The target was a DUF5615 domain-containing protein.

Target sequence: MKFLLDENLSELHAKTLRSMGHDVVSVVELGLSGADDLDVRDAAIEQARILVTLDADFANILRYPPANTPGVVRLRLHPAVEEAIDTMLRYAIPRLAGINLSGKLAVVDERKIRIRG

Starting minibinder: NREREREREREEEEEMLRFIISQAEKKLGRKLPESVIRRIRQEVEAKGDNFTFSLVFRIVTAHAAAVAAQ

Modelled complex:
Amino acid sequence: MKFLLDENLSELHAKTLRSMGHDVVSVVELGLSGADDLDVRDAAIEQARILVTLDADFANILRYPPANTPGVVRLRLHPAVEEAIDTMLRYAIPRLAGINLSGKLAVVDERKIRIRG
Amino acid sequence: NREREREREREEEEEMLRFIISQAEKKLGRKLPESVIRRIRQEVEAKGDNFTFSLVFRIVTAHAAAVAAQ
């Protein structure tokens, strides 16, 4: 899978996804630190990458429709500690790998994974 | 029905718990003792309907850290 990590995900998370065989670029690596949500979404579309984000705004499908995107994975974790996010990615990403996320929102919350769109 | 839904929820919770334990064991480089796993399960069960990924992660990592300190 091809991923774009938003700026709240760390180099550890990128390394984890790469070690799982995925093609990963971060918002930071693209020079988009501090960019608004629409710019991040547009970058994901341009790069043909599934956006991985902690940002609740991307879960608002009326405001940020996943249509015409390669997909969005939103992680819901409180507190969003680096190692907890790492473990959540290791749990969730293999469970998403058999699903076509194009045009969809996958919400990985504290209890389960939901697909919307 | 409600009983099937509760069974499915318990199965999903168990899968997540086993996964988090397995990740902690990988980091530790060894399996956690059964007595430690039993304590982890007791602490998680004591939270009842408050099962969350974050709660389980904190419980498991705290026990794994205590084992590593021995």

Every structure and binding outcome below was predicted by computation, and none was measured.

## Mutant 1

The first mutant carried p.Phe19Tyr/p.Gln23Glu, and its predicted affinity for the target worsened greatly. In the binder's first helix, Phe19 had rested against target Thr87, Arg90 and Tyr91, and Gln23 against Thr87. The mutant could not be placed reliably on the target. An added hydroxyl or a new charge may have been costly to bury there, but the two effects could not be separated.

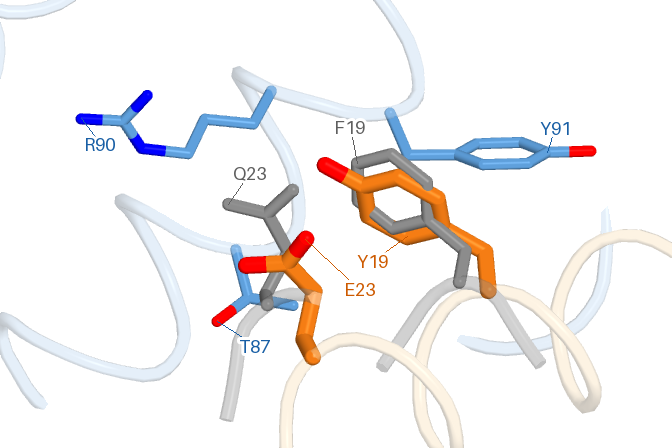
Binder p.Phe19Tyr/p.Gln23Glu beside target Thr87, Arg90 and Tyr91, with old side chains gray, new ones orange and target residues blue. In every panel, a dashed line is a polar contact in that particular model; the description keeps to bonds found in a majority of the models.

## Mutant 2

Relative to the starting design, p.Lys47Leu/p.Phe57His made the modelled interaction neither appreciably stronger nor weaker. Binder position 47, in the second helix, had no lasting target contact with either side chain. In the third helix, His57 preserved the packing of Phe57 against target Glu83, Ala84 and Thr87 and added a hydrogen bond to Thr87. One flat ring apparently could stand in for another, but the mutations were not kept.

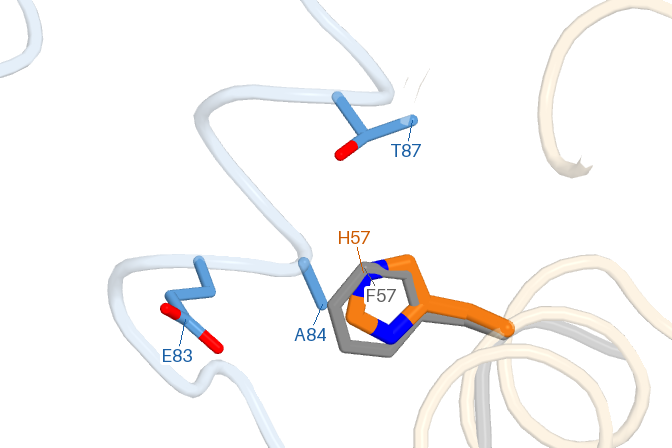
Binder p.Phe57His with target Glu83, Ala84 and Thr87.

## Mutant 3

Compared with the starting design, p.Phe19Arg/p.Phe51Trp gave a far poorer predicted binder. Binder Phe19 had covered target Thr87, Arg90 and Tyr91, while the backbone of loop residue Phe51 had hydrogen-bonded to target Arg111. No dependable pose emerged afterwards. Arginine near target Arg90 could have replaced packing with repulsion, although the bulkier loop residue might also have interfered.

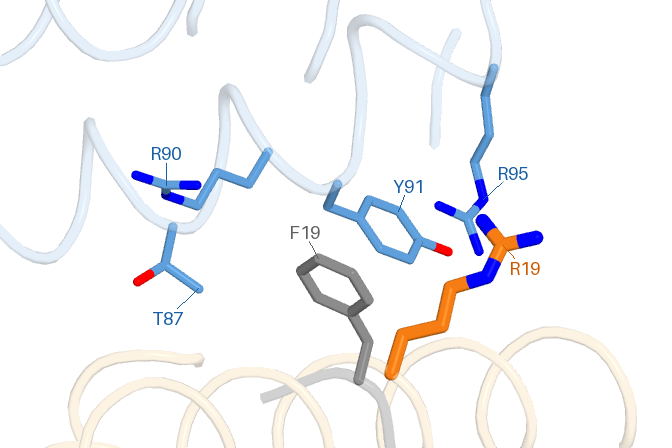
Binder p.Phe19Arg, laid onto the earlier pose, with target Thr87, Arg90, Tyr91 and Arg95.

## Mutant 4

With p.Gln23Glu/p.Phe57Asn, computed affinity fell sharply. Binder residue 23 left target Thr87 and only grazed Arg90. Binder Asn57 formed a hydrogen bond to target Glu83 but lost the ring's packing across Glu83, Ala84 and Thr87. The polar contact was probably too little compensation for uncovering this part of the target helix.

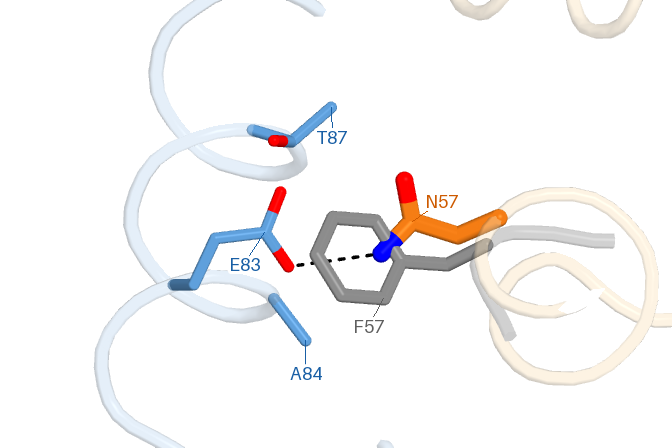
Binder p.Phe57Asn near target Glu83, Ala84 and Thr87.

## Mutant 5

Relative to the starting design, p.Glu13Gln/p.Gln23Met made the predicted interaction much weaker. Binder Gln13 settled against target Arg111, which Glu13 had only brushed, while Met23 gave up target Thr87 for a marginal contact with Arg90. Binder Glu9 and Glu12 gained packing on target Lys112, and Glu12 bonded to the backbone of target Ile113. However, the binder loop lost the backbone hydrogen bonds from Asp49 and Phe51 to target Arg111, along with Thr52's packing on target Glu110. These losses seemed to outweigh the gains.

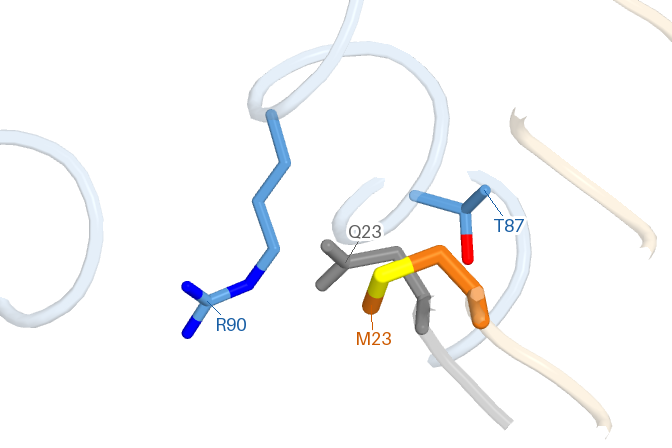
Binder p.Gln23Met with target Thr87 and Arg90.

## Mutant 6

The pair p.Phe19Met/p.Phe53Leu was predicted to make the starting design a far poorer binder. Binder Phe53 had nestled among target Leu77, Thr87, Met88 and Glu110, with its backbone hydrogen-bonded to Glu110. With both this ring and that of Phe19 replaced, the binding geometry became uncertain. Both replacements were hydrophobic, suggesting that at least one site also needed the size or flat shape of phenylalanine.

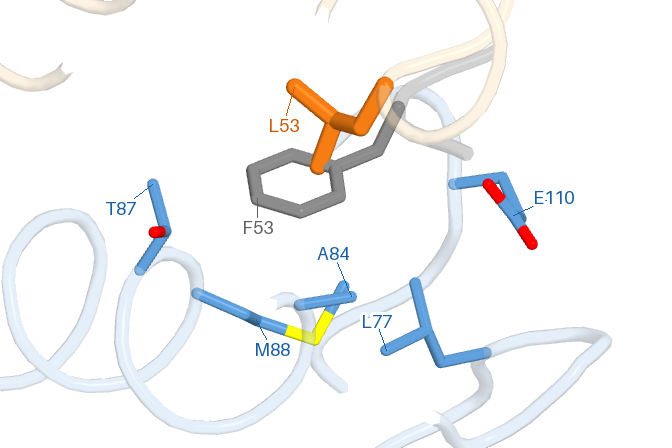
Binder p.Phe53Leu, laid onto the earlier pose, among target Leu77, Ala84, Thr87, Met88 and Glu110.

## Mutant 7

Next came p.Glu12Asp/p.Phe19Tyr, and expected affinity worsened greatly. Binder Glu12 had scarcely reached target Tyr91 and Lys112, whereas Phe19 had packed directly on the target helix. The mutant had no trustworthy bound arrangement. Tyr19 had now appeared in two such mutants, casting suspicion on its hydroxyl, although neither tested it alone.

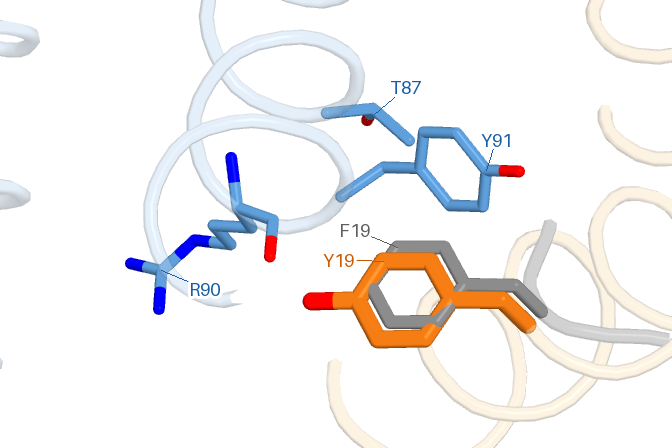
Binder p.Phe19Tyr beside target Thr87, Arg90 and Tyr91.

## Mutant 8

Against the starting design, p.Glu15Gln/p.Phe57Tyr made the computed interaction weaker. Binder Glu15 had formed a salt bridge with target Arg95, but neutral Gln15 only skimmed Arg95 and Tyr91. Binder Tyr57 retained packing on target Ala84 and Thr87 but not Glu83, and binder Phe19 slipped off Thr87. Either the lost charge pair or the reduced packing could have been responsible.

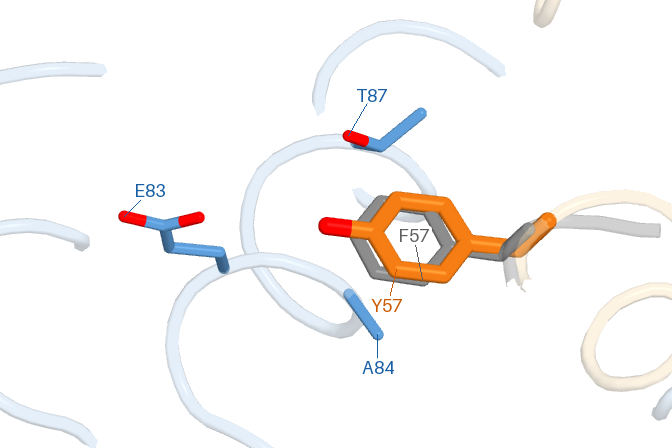
Binder p.Phe57Tyr with target Glu83, Ala84 and Thr87.

## Mutant 9

Relative to the starting design, p.Asn50Gly/p.Thr52Ser produced a better predicted binder. In the binder loop, Ser52 hydrogen-bonded to target Glu110 where Thr52 had simply packed, and Gly50 gave up a faint contact with target Arg111. Along the first helix, Glu9 gained a salt bridge to target Lys112, Glu12 packed against that lysine, and Glu15 against target Tyr91. Glycine's flexibility and serine's smaller size may have let the binder seat more comfortably. Both mutations were carried forward in the best design so far.

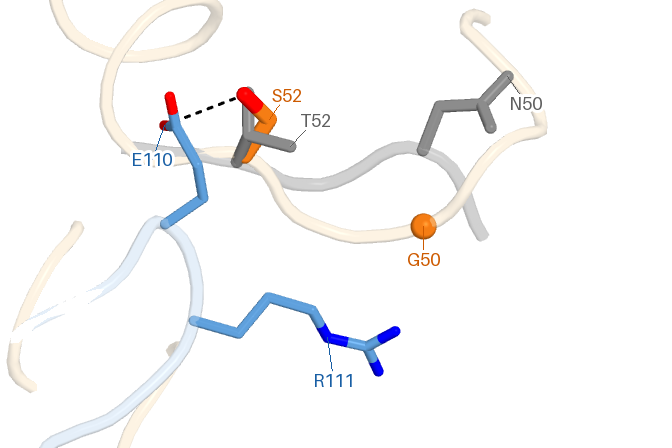
Binder p.Asn50Gly/p.Thr52Ser near target Glu110 and Arg111.

## Mutant 10

When p.Phe51Tyr/p.Phe57Ala was added to this design, modelled affinity dropped steeply. Binder Phe51 had leaned on target Arg111, and Phe57 on target Glu83, Ala84 and Thr87. The mutant could not be positioned with confidence. Alanine's methyl group was probably too small to replace a ring, though a contribution from Tyr51 could not be excluded.

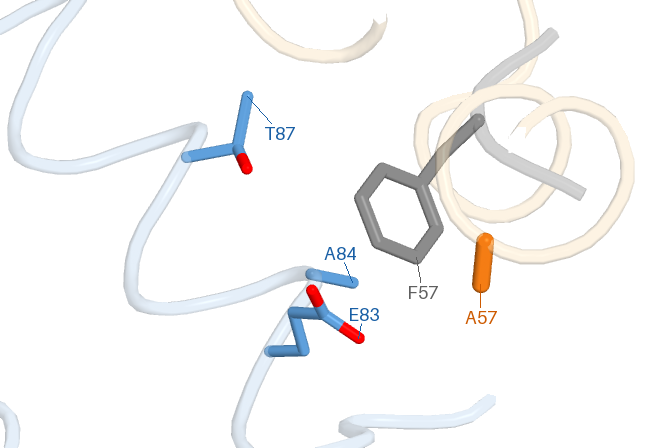
Binder p.Phe57Ala, laid onto the earlier pose, with target Glu83, Ala84 and Thr87.

## Mutant 11

Relative to the best design so far, p.Glu13Asp/p.Phe19Trp made the predicted interaction far weaker. Binder Glu13 had by then formed a salt bridge with target Arg111, and Phe19 still lay against target Thr87, Arg90 and Tyr91. No reliable complex was obtained. The shorter aspartate might have fallen short of its partner, or tryptophan might have been too large for its site.

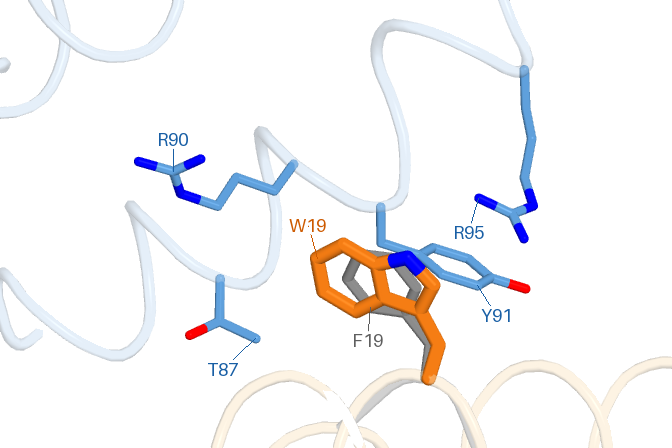
Binder p.Phe19Trp beside target Thr87, Arg90, Tyr91 and Arg95.

## Mutant 12

The mutations p.Glu15Trp/p.Ser54Asn yielded a much poorer modelled binder than the best design so far. Binder Trp15 packed on target Tyr91 but lost the salt bridge to Arg95. Binder Asn54 added contacts with target Leu77 and the Pro79 backbone, yet exchanged serine's side-chain hydrogen bond to Glu110 for packing. Elsewhere, binder Glu12 bonded to target Tyr91, and binder Met16 shifted from target Lys112 to Glu110. The new contacts apparently could not replace well-matched polar ones.

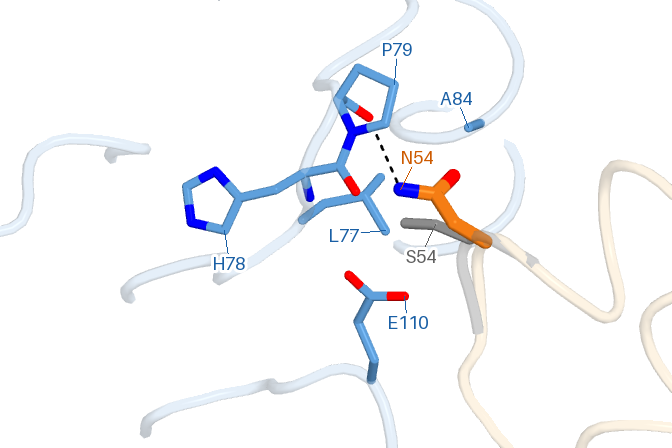
Binder p.Ser54Asn among target Leu77, His78, Pro79, Ala84 and Glu110.

## Mutant 13

With p.Glu12Arg/p.Lys31Pro, predicted affinity improved. Binder Arg12 still packed on target Lys112, but brought a like charge close to it and lost Glu12's hydrogen bond to the target Ile113 backbone. Binder loop position 31 had no persistent target contact before or after. These local contacts did not explain the gain.

Elsewhere, binder Glu9 switched its salt bridge from target Lys112 to Arg111, binder Glu15 gained a hydrogen bond to target Tyr91, and binder Ser52 packed on target Glu110, while some packing on Arg95 and Lys112 disappeared. This rearrangement may have helped, or proline may have stiffened its loop. Both mutations were carried forward.

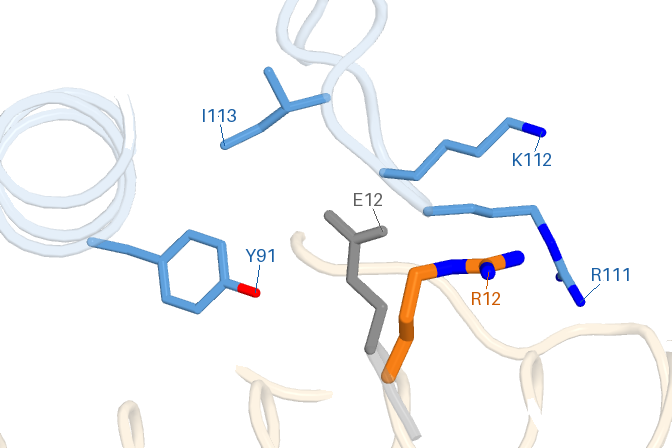
Binder p.Glu12Arg with target Tyr91, Arg111, Lys112 and Ile113.

## Mutant 14

Relative to the new best design so far, p.Met16Trp/p.Asp49Tyr made the computed interaction much weaker. Binder Trp16 kept methionine's packing on target Tyr91 and Arg111, reached Glu110, and hydrogen-bonded to the backbones of Glu110 and Arg111. Binder Phe19 also regained target Thr87. Binder Tyr49, however, lost the backbone hydrogen bond from Asp49 to target Arg111. As in mutant 5, gains along the helix may have come at the expense of a more valuable loop attachment.

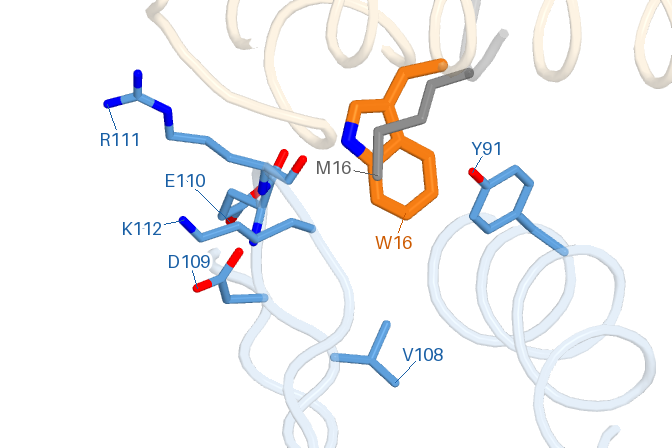
Binder p.Met16Trp near target Tyr91 and the stretch from Val108 to Lys112.

## Mutant 15

Compared with the best design so far, p.Glu15Lys/p.Ile20Val gave a far poorer predicted binder. Binder Glu15 had paired with target Arg95 while packing on and hydrogen-bonding to Tyr91; Lys15 kept only a glancing contact with Tyr91. Binder residue 20 remained at the edge of target Thr87, and binder Phe53 gained packing on target Ala84. Charge reversal near Arg95 seemed the likelier cause, although valine could also have disturbed the binder's helix.

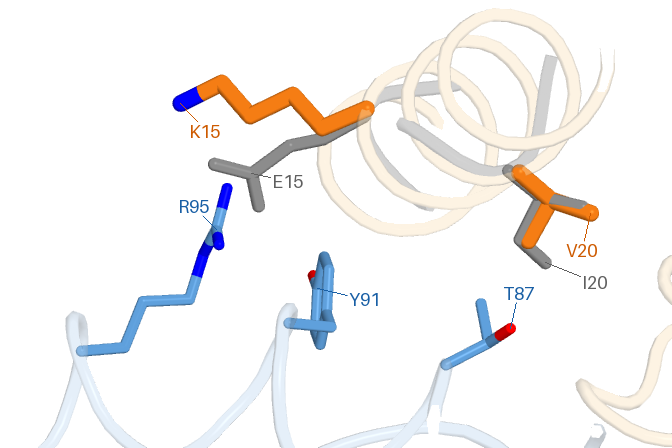
Binder p.Glu15Lys/p.Ile20Val beside target Thr87, Tyr91 and Arg95.

## Mutant 16

On introducing p.Glu15Met/p.Phe57Tyr, expected affinity worsened. Binder Tyr57 covered target Glu83, Ala84 and Thr87, as phenylalanine had. Binder Met15 only brushed target Tyr91 and Arg95, without the hydrogen bond or salt bridge. The contacts therefore pointed to the missing carboxylate, but this mutant shared Tyr57 with mutant 8, so a cost from the hydroxyl remained possible.

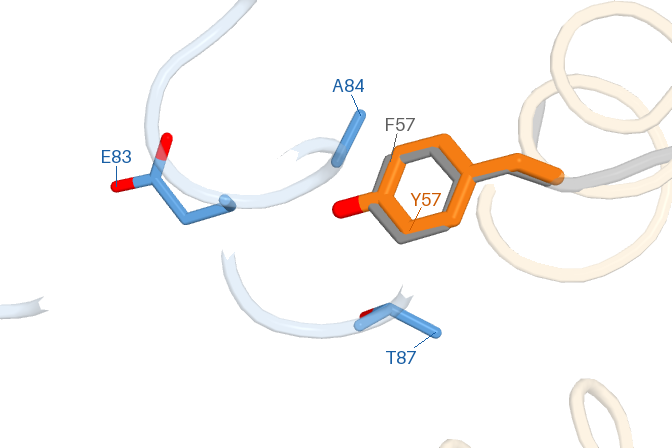
Binder p.Phe57Tyr alongside target Glu83, Ala84 and Thr87.

## Mutant 17

Relative to the best design so far, p.Phe53Tyr/p.Phe57Met made the modelled interaction far weaker. The binder's two rings had together covered target Leu77, Glu83, Ala84, Thr87, Met88 and Glu110, and the mutant found no convincing pose. A hydroxyl may have been unwelcome beside nonpolar Leu77 and Met88, and flexible methionine may have been a poor substitute for a flat ring.

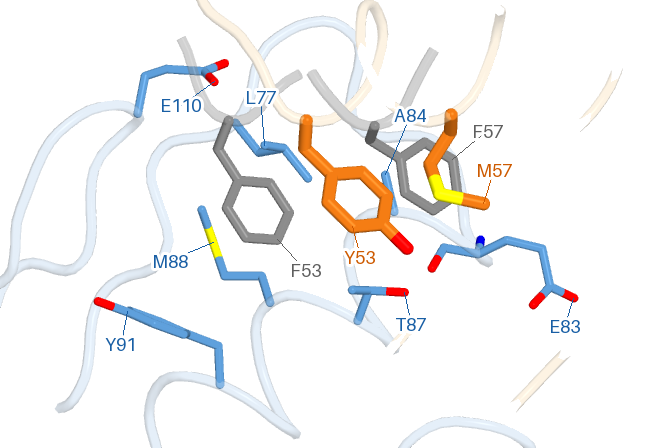
Binder p.Phe53Tyr/p.Phe57Met, laid onto the earlier pose, with target Leu77, Glu83, Ala84, Thr87, Met88, Tyr91 and Glu110.

## Mutant 18

The pair p.Asp49Ser/p.Phe57Asp was predicted to make the best design so far a much poorer binder. The backbone of binder Asp49 had bonded to target Arg111, and binder Phe57 had lain against target Glu83, Ala84 and Thr87. The mutant's placement was too uncertain to assign new contacts. Asp57 plausibly removed packing and repelled Glu83, while the effect of Ser49 remained unresolved.

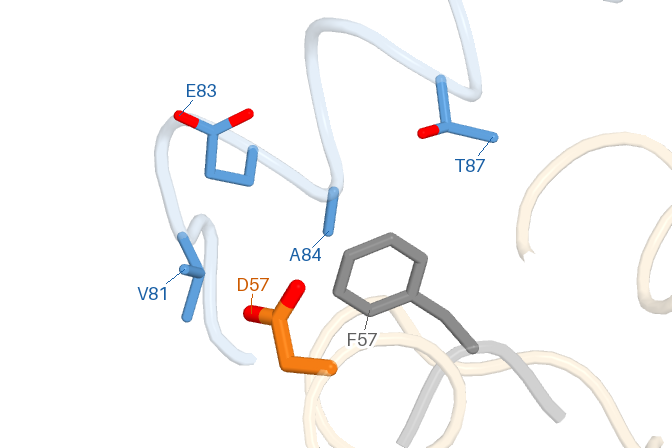
Binder p.Phe57Asp, laid onto the earlier pose, with target Val81, Glu83, Ala84 and Thr87.

## The resulting design

The best design overall was mutant 13, which carried p.Glu12Arg/p.Lys31Pro/p.Asn50Gly/p.Thr52Ser. It had a confidently modelled interface and was predicted to bind far better than the starting design.

Final sequence: NREREREREREREEEMLRFIISQAEKKLGRPLPESVIRRIRQEVEAKGDGFSFSLVFRIVTAHAAAVAAQ

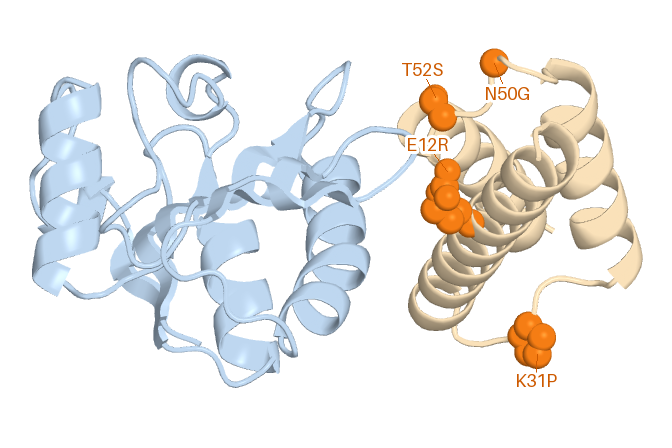
The whole final complex, with the target pale blue, the binder pale orange and side chains that differ from the start as orange spheres.

Because mutations came in pairs, preferences at single positions were inferences. The predictions favored a core of binder phenylalanines: Phe19 on target Arg90 and Tyr91, Phe53 among target Leu77, Thr87, Met88 and Glu110, and Phe57 on target Glu83, Ala84 and Thr87, where histidine also seemed acceptable. Around them, they favored an acidic Glu15 facing target Tyr91 and Arg95, and a neutral, polar Gln23 on target Thr87. Salt bridges also joined binder Glu9 and Glu13 to target Arg111, and binder Lys27 to target Glu83.

Opposite the target loops, the predictions favored small binder residues, namely Gly50, Ser52 and Ser54, the last hydrogen-bonded to target His78 and Glu110, with the backbones of binder Asp49 and Phe51 holding target Arg111. They argued against replacing binder Phe19 or Phe53 even with similar residues, removing the ring at 57, neutralizing or reversing the charge at 15, and adding helix contacts at the cost of the loop's hydrogen bonds.